Side-chain swaps in a minibinder designed against a phage tail protein

The starting design was a 94-residue minibinder modelled in complex with a phage tail protein, or possibly one domain of it. All structures and effects described here were obtained by computation, and none was measured experimentally.

Target sequence: MILDEQALFSKEQAVTASAASTNVIKVNGDIGKGEPVEILAQVVAAFATCTSVKVGVQTDDAENFSNAVTLAETGAIAVASLVAGYKFPIKFLPKGIKKYLRLYYTVAGSNATTGKITAGIVDGSNEGHHIA

Starting design: QSYLQYKRQQRQQKRQQRQKPTQQTTSTGTTIITKSKEYFQRLGRRAKLYKQLDRLEYRMYKARKQGSPAARREYRRLLKQYDRVDAQLDRELQ

Predicted starting complex, target first:
């Protein structure tokens, strides 16, 4: 699974408390009805101290997300599972995307003392590593 | 070296050379990355082609592992299909 490095929501983003992804994707035009758009949100540095993290997909027509709509959201993922390499269970962009698109990370319990996420649009899933 | 590994490496190189998107940074430090309708259309077409290549590579792997004369003929047939899909993907990576 290969992320489009030019379409990341987060690149090694430290997530200590609930926050939006550092990057927002502006959709200039209708996304259309082709293949579902695959996304990945992955822990790249283990979380500690918090209770859990959720990943949500938010959209708005306003750049400041003053009327944000959450289109999809994972359950709360316990901190014990949030080790480097963990992939959040959210695989595709949901329907209903407006002009702006971001991820939102909800941290429950105490603030995390460590923890980083890389997330973005997937472009390339050819991972047959053992094919001669 | 495997032909399929070579083709995967070539695709990775072409992906790295794609045109960079327009980026803007707001006064609050948020980076806005603009993606067009065409970006998503081409992304969808590439996703379909990647799925086809994955299926072909698995079938080619099975044929190579089996090794019988019939399996070798099947491998060559699959390779022609693979090259056709790979050419389509190459166009979508430009």
């Amino acid at each position: 699974m290969i992320l489009d490095e030019q379409a990341l929501f987060s690149k090694e983003q430290a997530v200590t408390a609930s926050a939006a992804s550092t990057n927002v994707i502006k959709v200039n035009g209708d996304i259309g009805k082709g293949e579902p758009v695959e996304i990945l949100a992955q822990v790249v540095a283990a979380f500690a101290t918090c209770t859990s993290v959720k990943v949500g997909v938010q959209t708005d027509d306003a750049e400041n997300f003053s009327n944000a709509v959450t289109l999809a959201e994972t359950g709360a993922i316990a901190v014990a599972s949030l080790v480097a390499g963990y992939k959040f269970p959210i695989k595709f962009l949901p329907k209903g995307i407006k002009k702006y698109l971001r991820l939102y990370y909800t941290v429950a319990g105490s603030n995390a003392t460590t923890g980083k996420i890389t997330a973005g649009i997937v472009d390339g899933s050819n991972e047959g590593h053992h094919i001669a | 070296q495997s032909y399929l590994q070579y083709k995967r490496q070539q695709r990775q190189q072409k992906r790295q050379q794609r045109q960079k998107p327009t980026q803007q940074t707001t006064s609050t430090g948020t980076t806005i990355i603009t993606k067009s309708k065409e970006y998503f259309q081409r992304l969808g077409r590439r996703a379909k082609l990647y799925k086809q290549l994955d299926r072909l590579e698995y079938r080619m792997y099975k044929a190579r592992k089996q090794g019988s004369p019939a399996a070798r003929r099947e491998y060559r047939r699959l390779l022609k299909q693979y090259d056709r899909v790979d050419a389509q993907l190459d166009r979508e990576l430009q």

The binder's second strand lay alongside the target, with T31, I33, K35 and K37 hydrogen bonding through their backbones to target residues T22 to N28. From the binder's second helix, F40 reached target V27, I31, V37 and I121, while L43 rested against target I121 and D123. Binder R18 and R46 formed salt bridges with target D123, and R15 bonded to its backbone. Each mutant was made from, and compared with, the best design up to that point, called the template.

(1) T26I decreased predicted affinity. In the binder's first strand, T26 had only grazed target E63, and the isoleucine found no lasting partner. Binder T22 gained a backbone hydrogen bond to target Q6. Removing a hydroxyl near an acidic side chain may have been unfavorable, but so faint a contact explained little.

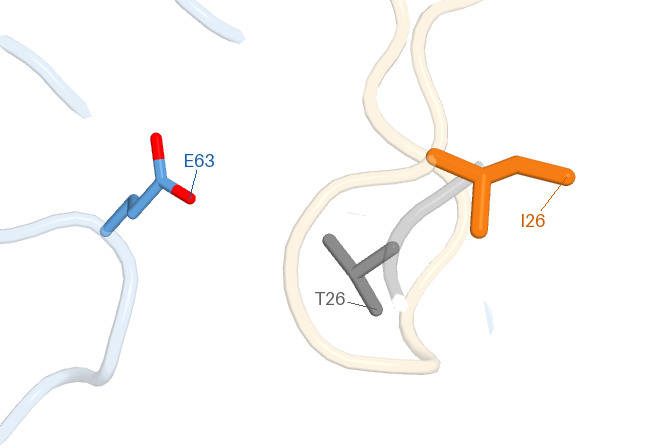
T26I beside target E63, with the old side chain in gray, the new one in orange and target residues in blue. Each close-up shows one of several predicted models, with close polar atoms joined by dashes; the description keeps to bonds found in a majority of the models.

(2) With R11Y, the mutant underperformed the template in silico. R11, in the first helix, had brushed target N126, whereas the tyrosine stayed clear of the target. The neighboring target loop carries the acidic D123 and E127, so the loss of a flexible positive charge may have mattered even without close contact.

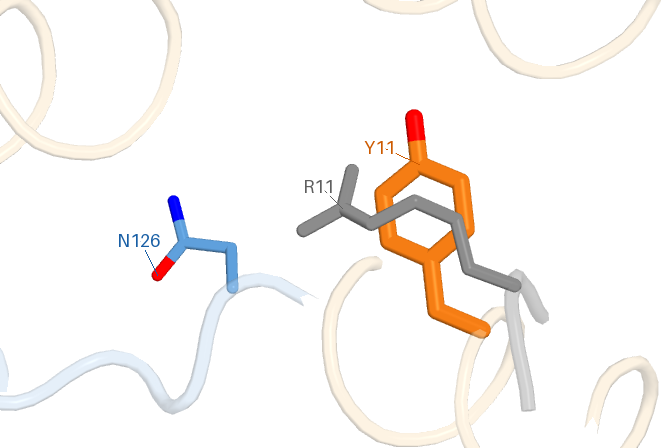
R11Y and target N126.

(3) R15F and R46L together weakened predicted binding. In the first helix, F15 lay against target I2, D4 and D123 but could not reproduce the arginine's hydrogen bond to the D123 backbone. In the second helix, L46 gave up the salt bridge to target D123. Binder L43 and K48 also lost contacts, while Q5, R11 and K37 gained some. Nonpolar surface was probably a poor substitute for charge around this aspartate, although neither swap was tested alone.

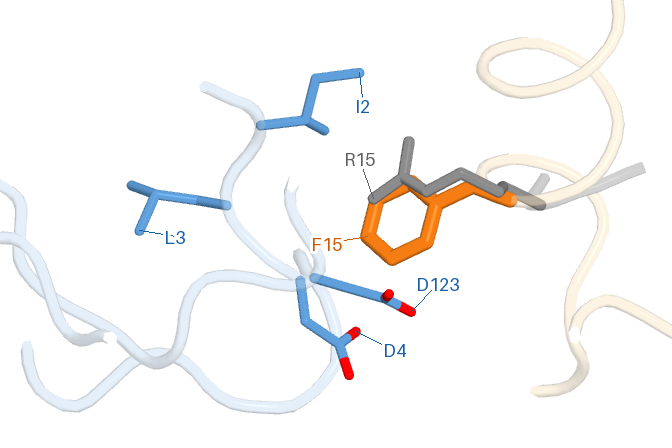
R15F with target I2, L3, D4 and D123.

(4) T34Q was expected to reduce affinity. T34, in the paired strand, had made only glancing contact with target K26 and N28. The glutamine leaned against K26 and hydrogen bonded to N28, and binder R11 gained a bond to target N126, so the contacts did not account for the decline. One possibility was that threonine, being β-branched, held the strand in shape better.

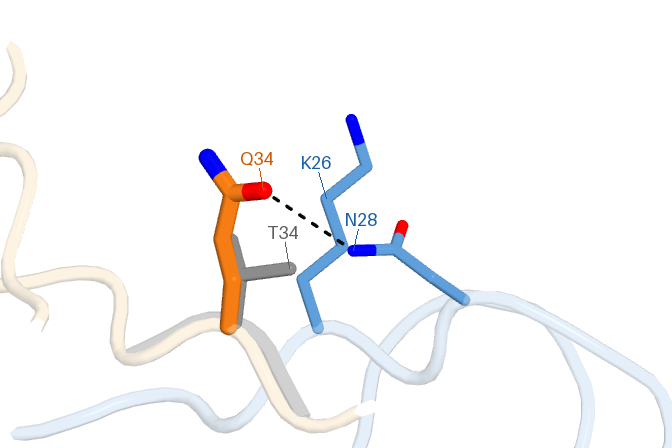
T34Q with target K26 and N28.

(5) K37E left predicted affinity essentially unchanged, and the template was retained. At the start of the second helix, glutamate kept the lysine's backbone hydrogen bond to target N28 and its contacts with target G29 and D30. Tolerance of a charge reversal, even beside an aspartate, suggested that this position worked mainly through its main chain.

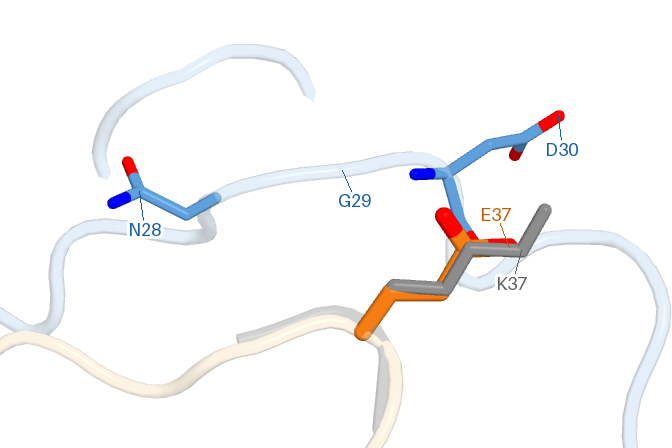
K37E with target N28, G29 and D30.

(6) Combining Q24R with L43N increased predicted affinity, and this mutant became the template. In the first strand, Q24 had lacked a regular partner, whereas R24 formed a salt bridge with target E63. In the second helix, N43 traded the leucine's contacts with target I121 and D123 for a hydrogen bond to the backbone of target V122. Binder Y39 now reached target I121, perhaps covering for the leucine. Both new side chains matched a polar group on the target, and the gain could not be assigned to either alone.

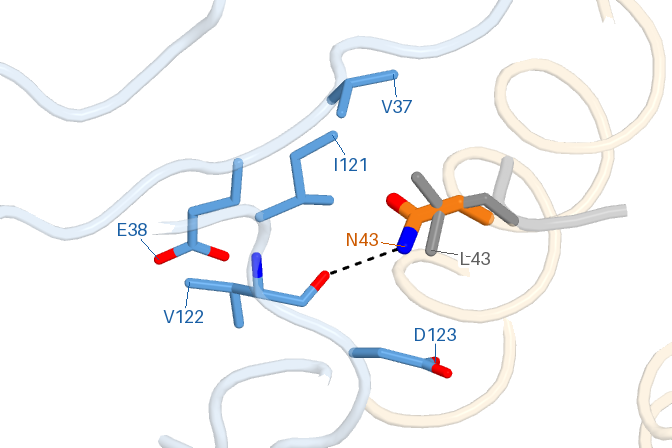
L43N with target V37, E38, I121, V122 and D123.

(7) Predicted binding was far weaker with F40R. In the template, this second-helix phenylalanine nestled among target V27, I31, V37, L93 and I121. The mutant could not be placed reliably on the target, so its contacts were unknown. A charged group would be costly to bury among these nonpolar side chains, which probably explained the result.

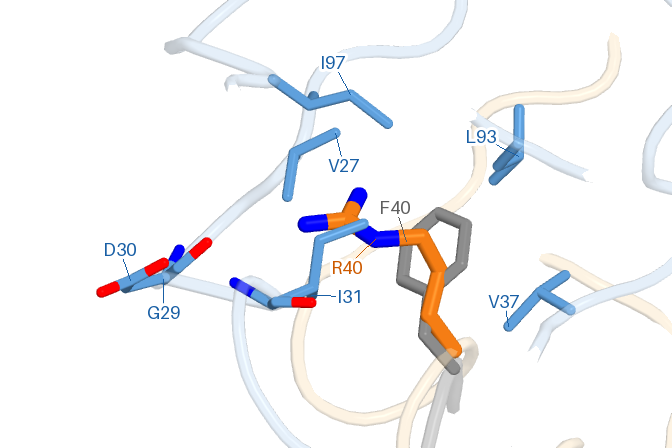
F40R, laid onto the template's pose, with target V27, G29, D30, I31, V37, L93 and I97.

(8) The pair T34G and D54T underperformed in silico. Glycine remained loosely adjacent to target K26 and N28, as the threonine had been. In the second helix, D54 had skimmed target S125, N126, E127 and H130, and T54 no longer did so. Glycine is a poor strand former, which would fit the explanation offered for T34Q, but the change at position 54 could equally have contributed.

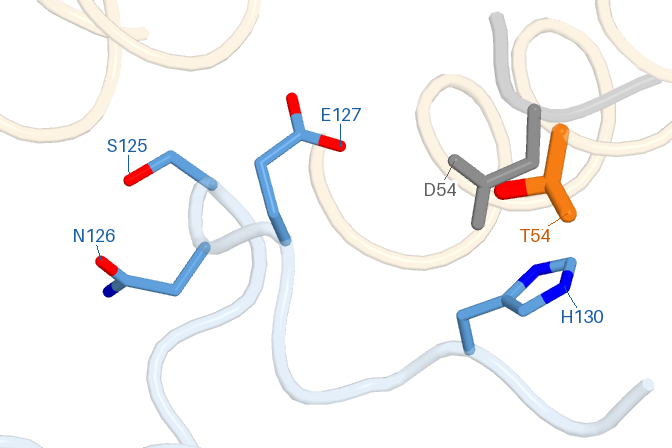
D54T with target S125, N126, E127 and H130.

(9) K48Y lowered predicted affinity. In the template, K48 extended from the second helix to form a salt bridge with target E35. The tyrosine made no persistent contact, and binder K37 also slipped away from target I31. A neutral ring evidently could not stand in for a positive charge opposite this glutamate.

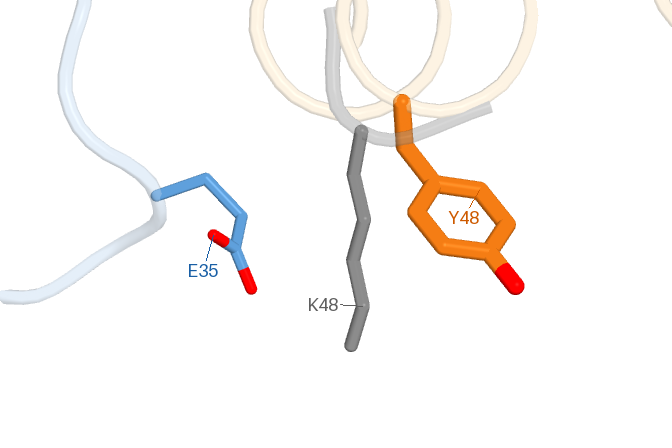
K48Y and target E35.

(10) R18Q with D54E performed about as well as the template in silico and was not carried forward. In the loop after the first helix, Q18 lost the arginine's salt bridge and only brushed target Q6 and D123. The longer E54 reached target E127, bringing like charges close together. Meanwhile, binder Q1, Q5 and R8 gained contact with target I131, which may have offset these apparently unfavorable changes.

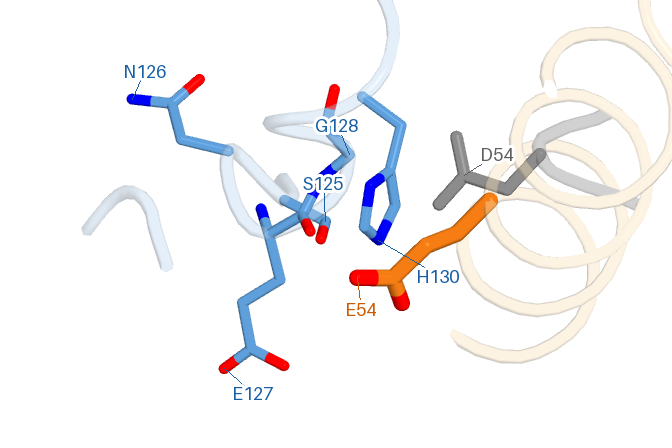
D54E with target S125, N126, E127, G128 and H130.

(11) Q19P and G44I were together expected to enhance affinity, and both entered the template. In the binder's loop, P19 made a backbone hydrogen bond to target Q6, which the glutamine had merely grazed. In the second helix, I44 settled against target E35 and V37, where glycine had offered almost no surface. Binder R11 and R18 gained salt bridges to target E127 and D4, respectively, although K37, Y39 and F40 each lost a contact. Proline may have stiffened the loop and isoleucine filled a gap beside the hydrophobic patch, but their contributions were not separated.

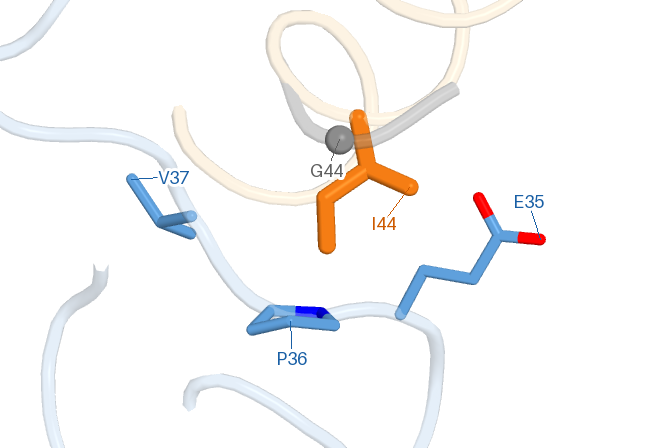
G44I with target E35, P36 and V37.

(12) D54E paired with Y58M made no appreciable difference to predicted binding, so the template stood. E54 kept contact with target N126 and hydrogen bonded to it, replacing the aspartate's bond to target H130. One turn along the helix, M58 lost the tyrosine's contact with the same histidine, while binder R15 gained one with target E127. Unless the effects cancelled, contact with H130 counted for little.

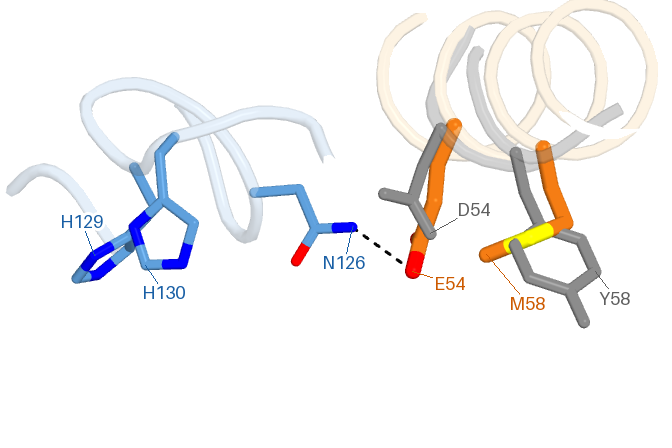
D54E and Y58M with target N126, H129 and H130.

(13) Predicted affinity decreased with F40V. The valine still met target I31 and V37 but fell short of V27 and I121, which the ring had also reached. Contacts shifted elsewhere too, including loss of the salt bridge between binder R11 and target E127. The penalty was smaller than for arginine, consistent with a side chain that was suitably nonpolar but too small for the site.

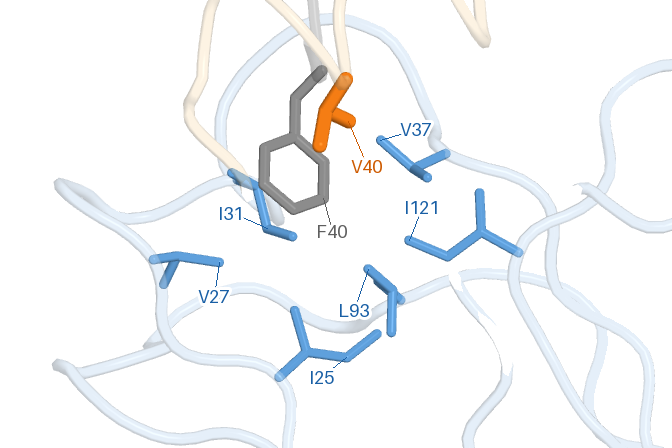
F40V with target I25, V27, I31, V37, L93 and I121.

(14) The combination of Q1P and G29Y greatly reduced predicted affinity. The binder's N-terminal glutamine had lightly touched target I131 and A132, and its G29, in the second strand, had just reached target T22. Neither replacement engaged the target. The salt bridge from binder R24 to target E63 disappeared, as did the backbone bond from R18 to target Q6. A bulky residue at position 29 may have distorted the connection between the binder's strands, but this was not isolated, and the local contacts did not explain so large a loss.

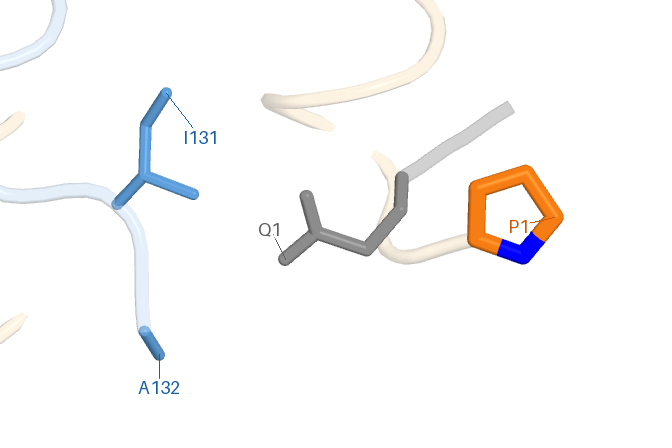
Q1P with target I131 and A132.

(15) F40Q underperformed the template by a wide margin in silico. As with arginine, no dependable bound arrangement emerged to replace the one in which phenylalanine met target V27, I31, V37 and I121. Because glutamine is neutral, charge alone could not explain both results. The three swaps at position 40 together pointed to a need for both nonpolar character and bulk.

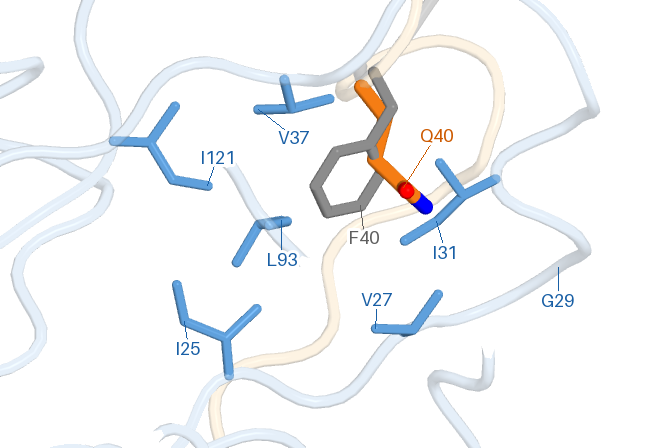
F40Q, laid onto the template's pose, with target I25, V27, G29, I31, V37, L93 and I121.

(16) K35L strengthened predicted binding and was adopted. Within the paired strand, leucine preserved the backbone hydrogen bonds to target K26 and N28 and the contact with target I25, while giving up the lysine's bond to the backbone of target Q6 and its contact with A7. Binder R15 took over from R18 in forming a salt bridge to target D123, and P19 lost its bond to target Q6. Leucine probably suited the nonpolar surface of I25 better, with no charge to be partly buried.

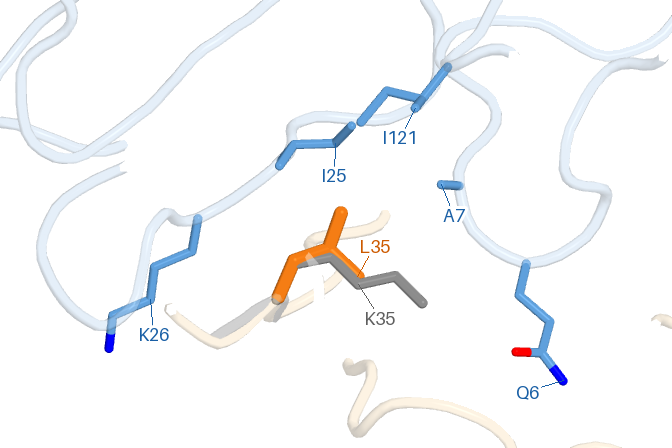
K35L with target Q6, A7, I25, K26 and I121.

The best design overall was mutant 16, which carried Q19P, Q24R, K35L, L43N and G44I. It far outperformed the starting design in silico, and its interface was modelled with confidence.

Final design: QSYLQYKRQQRQQKRQQRPKPTQRTTSTGTTIITLSKEYFQRNIRRAKLYKQLDRLEYRMYKARKQGSPAARREYRRLLKQYDRVDAQLDRELQ

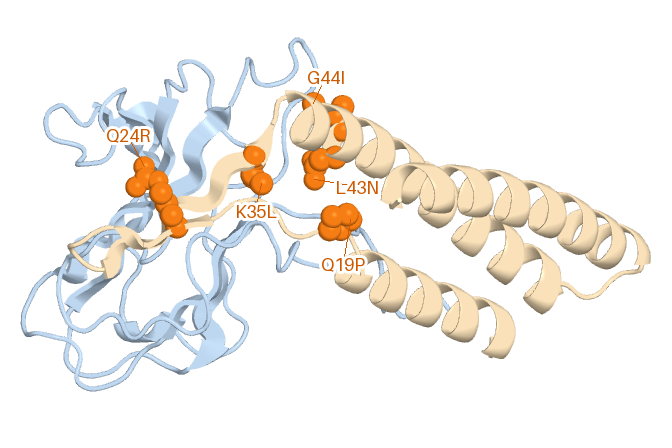
The final complex, with the target in pale blue, the binder in pale orange and side chains differing from the start as orange spheres.

Taken together, the predictions favored a binder that paired a strand with target T22 to N28 and placed a large nonpolar side chain, here F40, among target V27, I31, V37 and I121. Along the strand they favored threonine at position 34 and leucine at position 35, against target I25, while position 37 accepted either charge. Isoleucine at position 44 and an asparagine at position 43, bonded to the target backbone, were each favored as part of a pair.

Around this core, the predictions favored positive side chains facing the target's acidic residues: K48 at E35, R11 near E127 and, on evidence from paired swaps, R24 at E63 and R15 and R46 at D123. Position 54 tolerated either acidic residue. The predictions argued against polar or small residues at position 40, against replacing R11, R15, R46 or K48 with aromatic or aliphatic side chains and, less certainly, against bulk at position 29.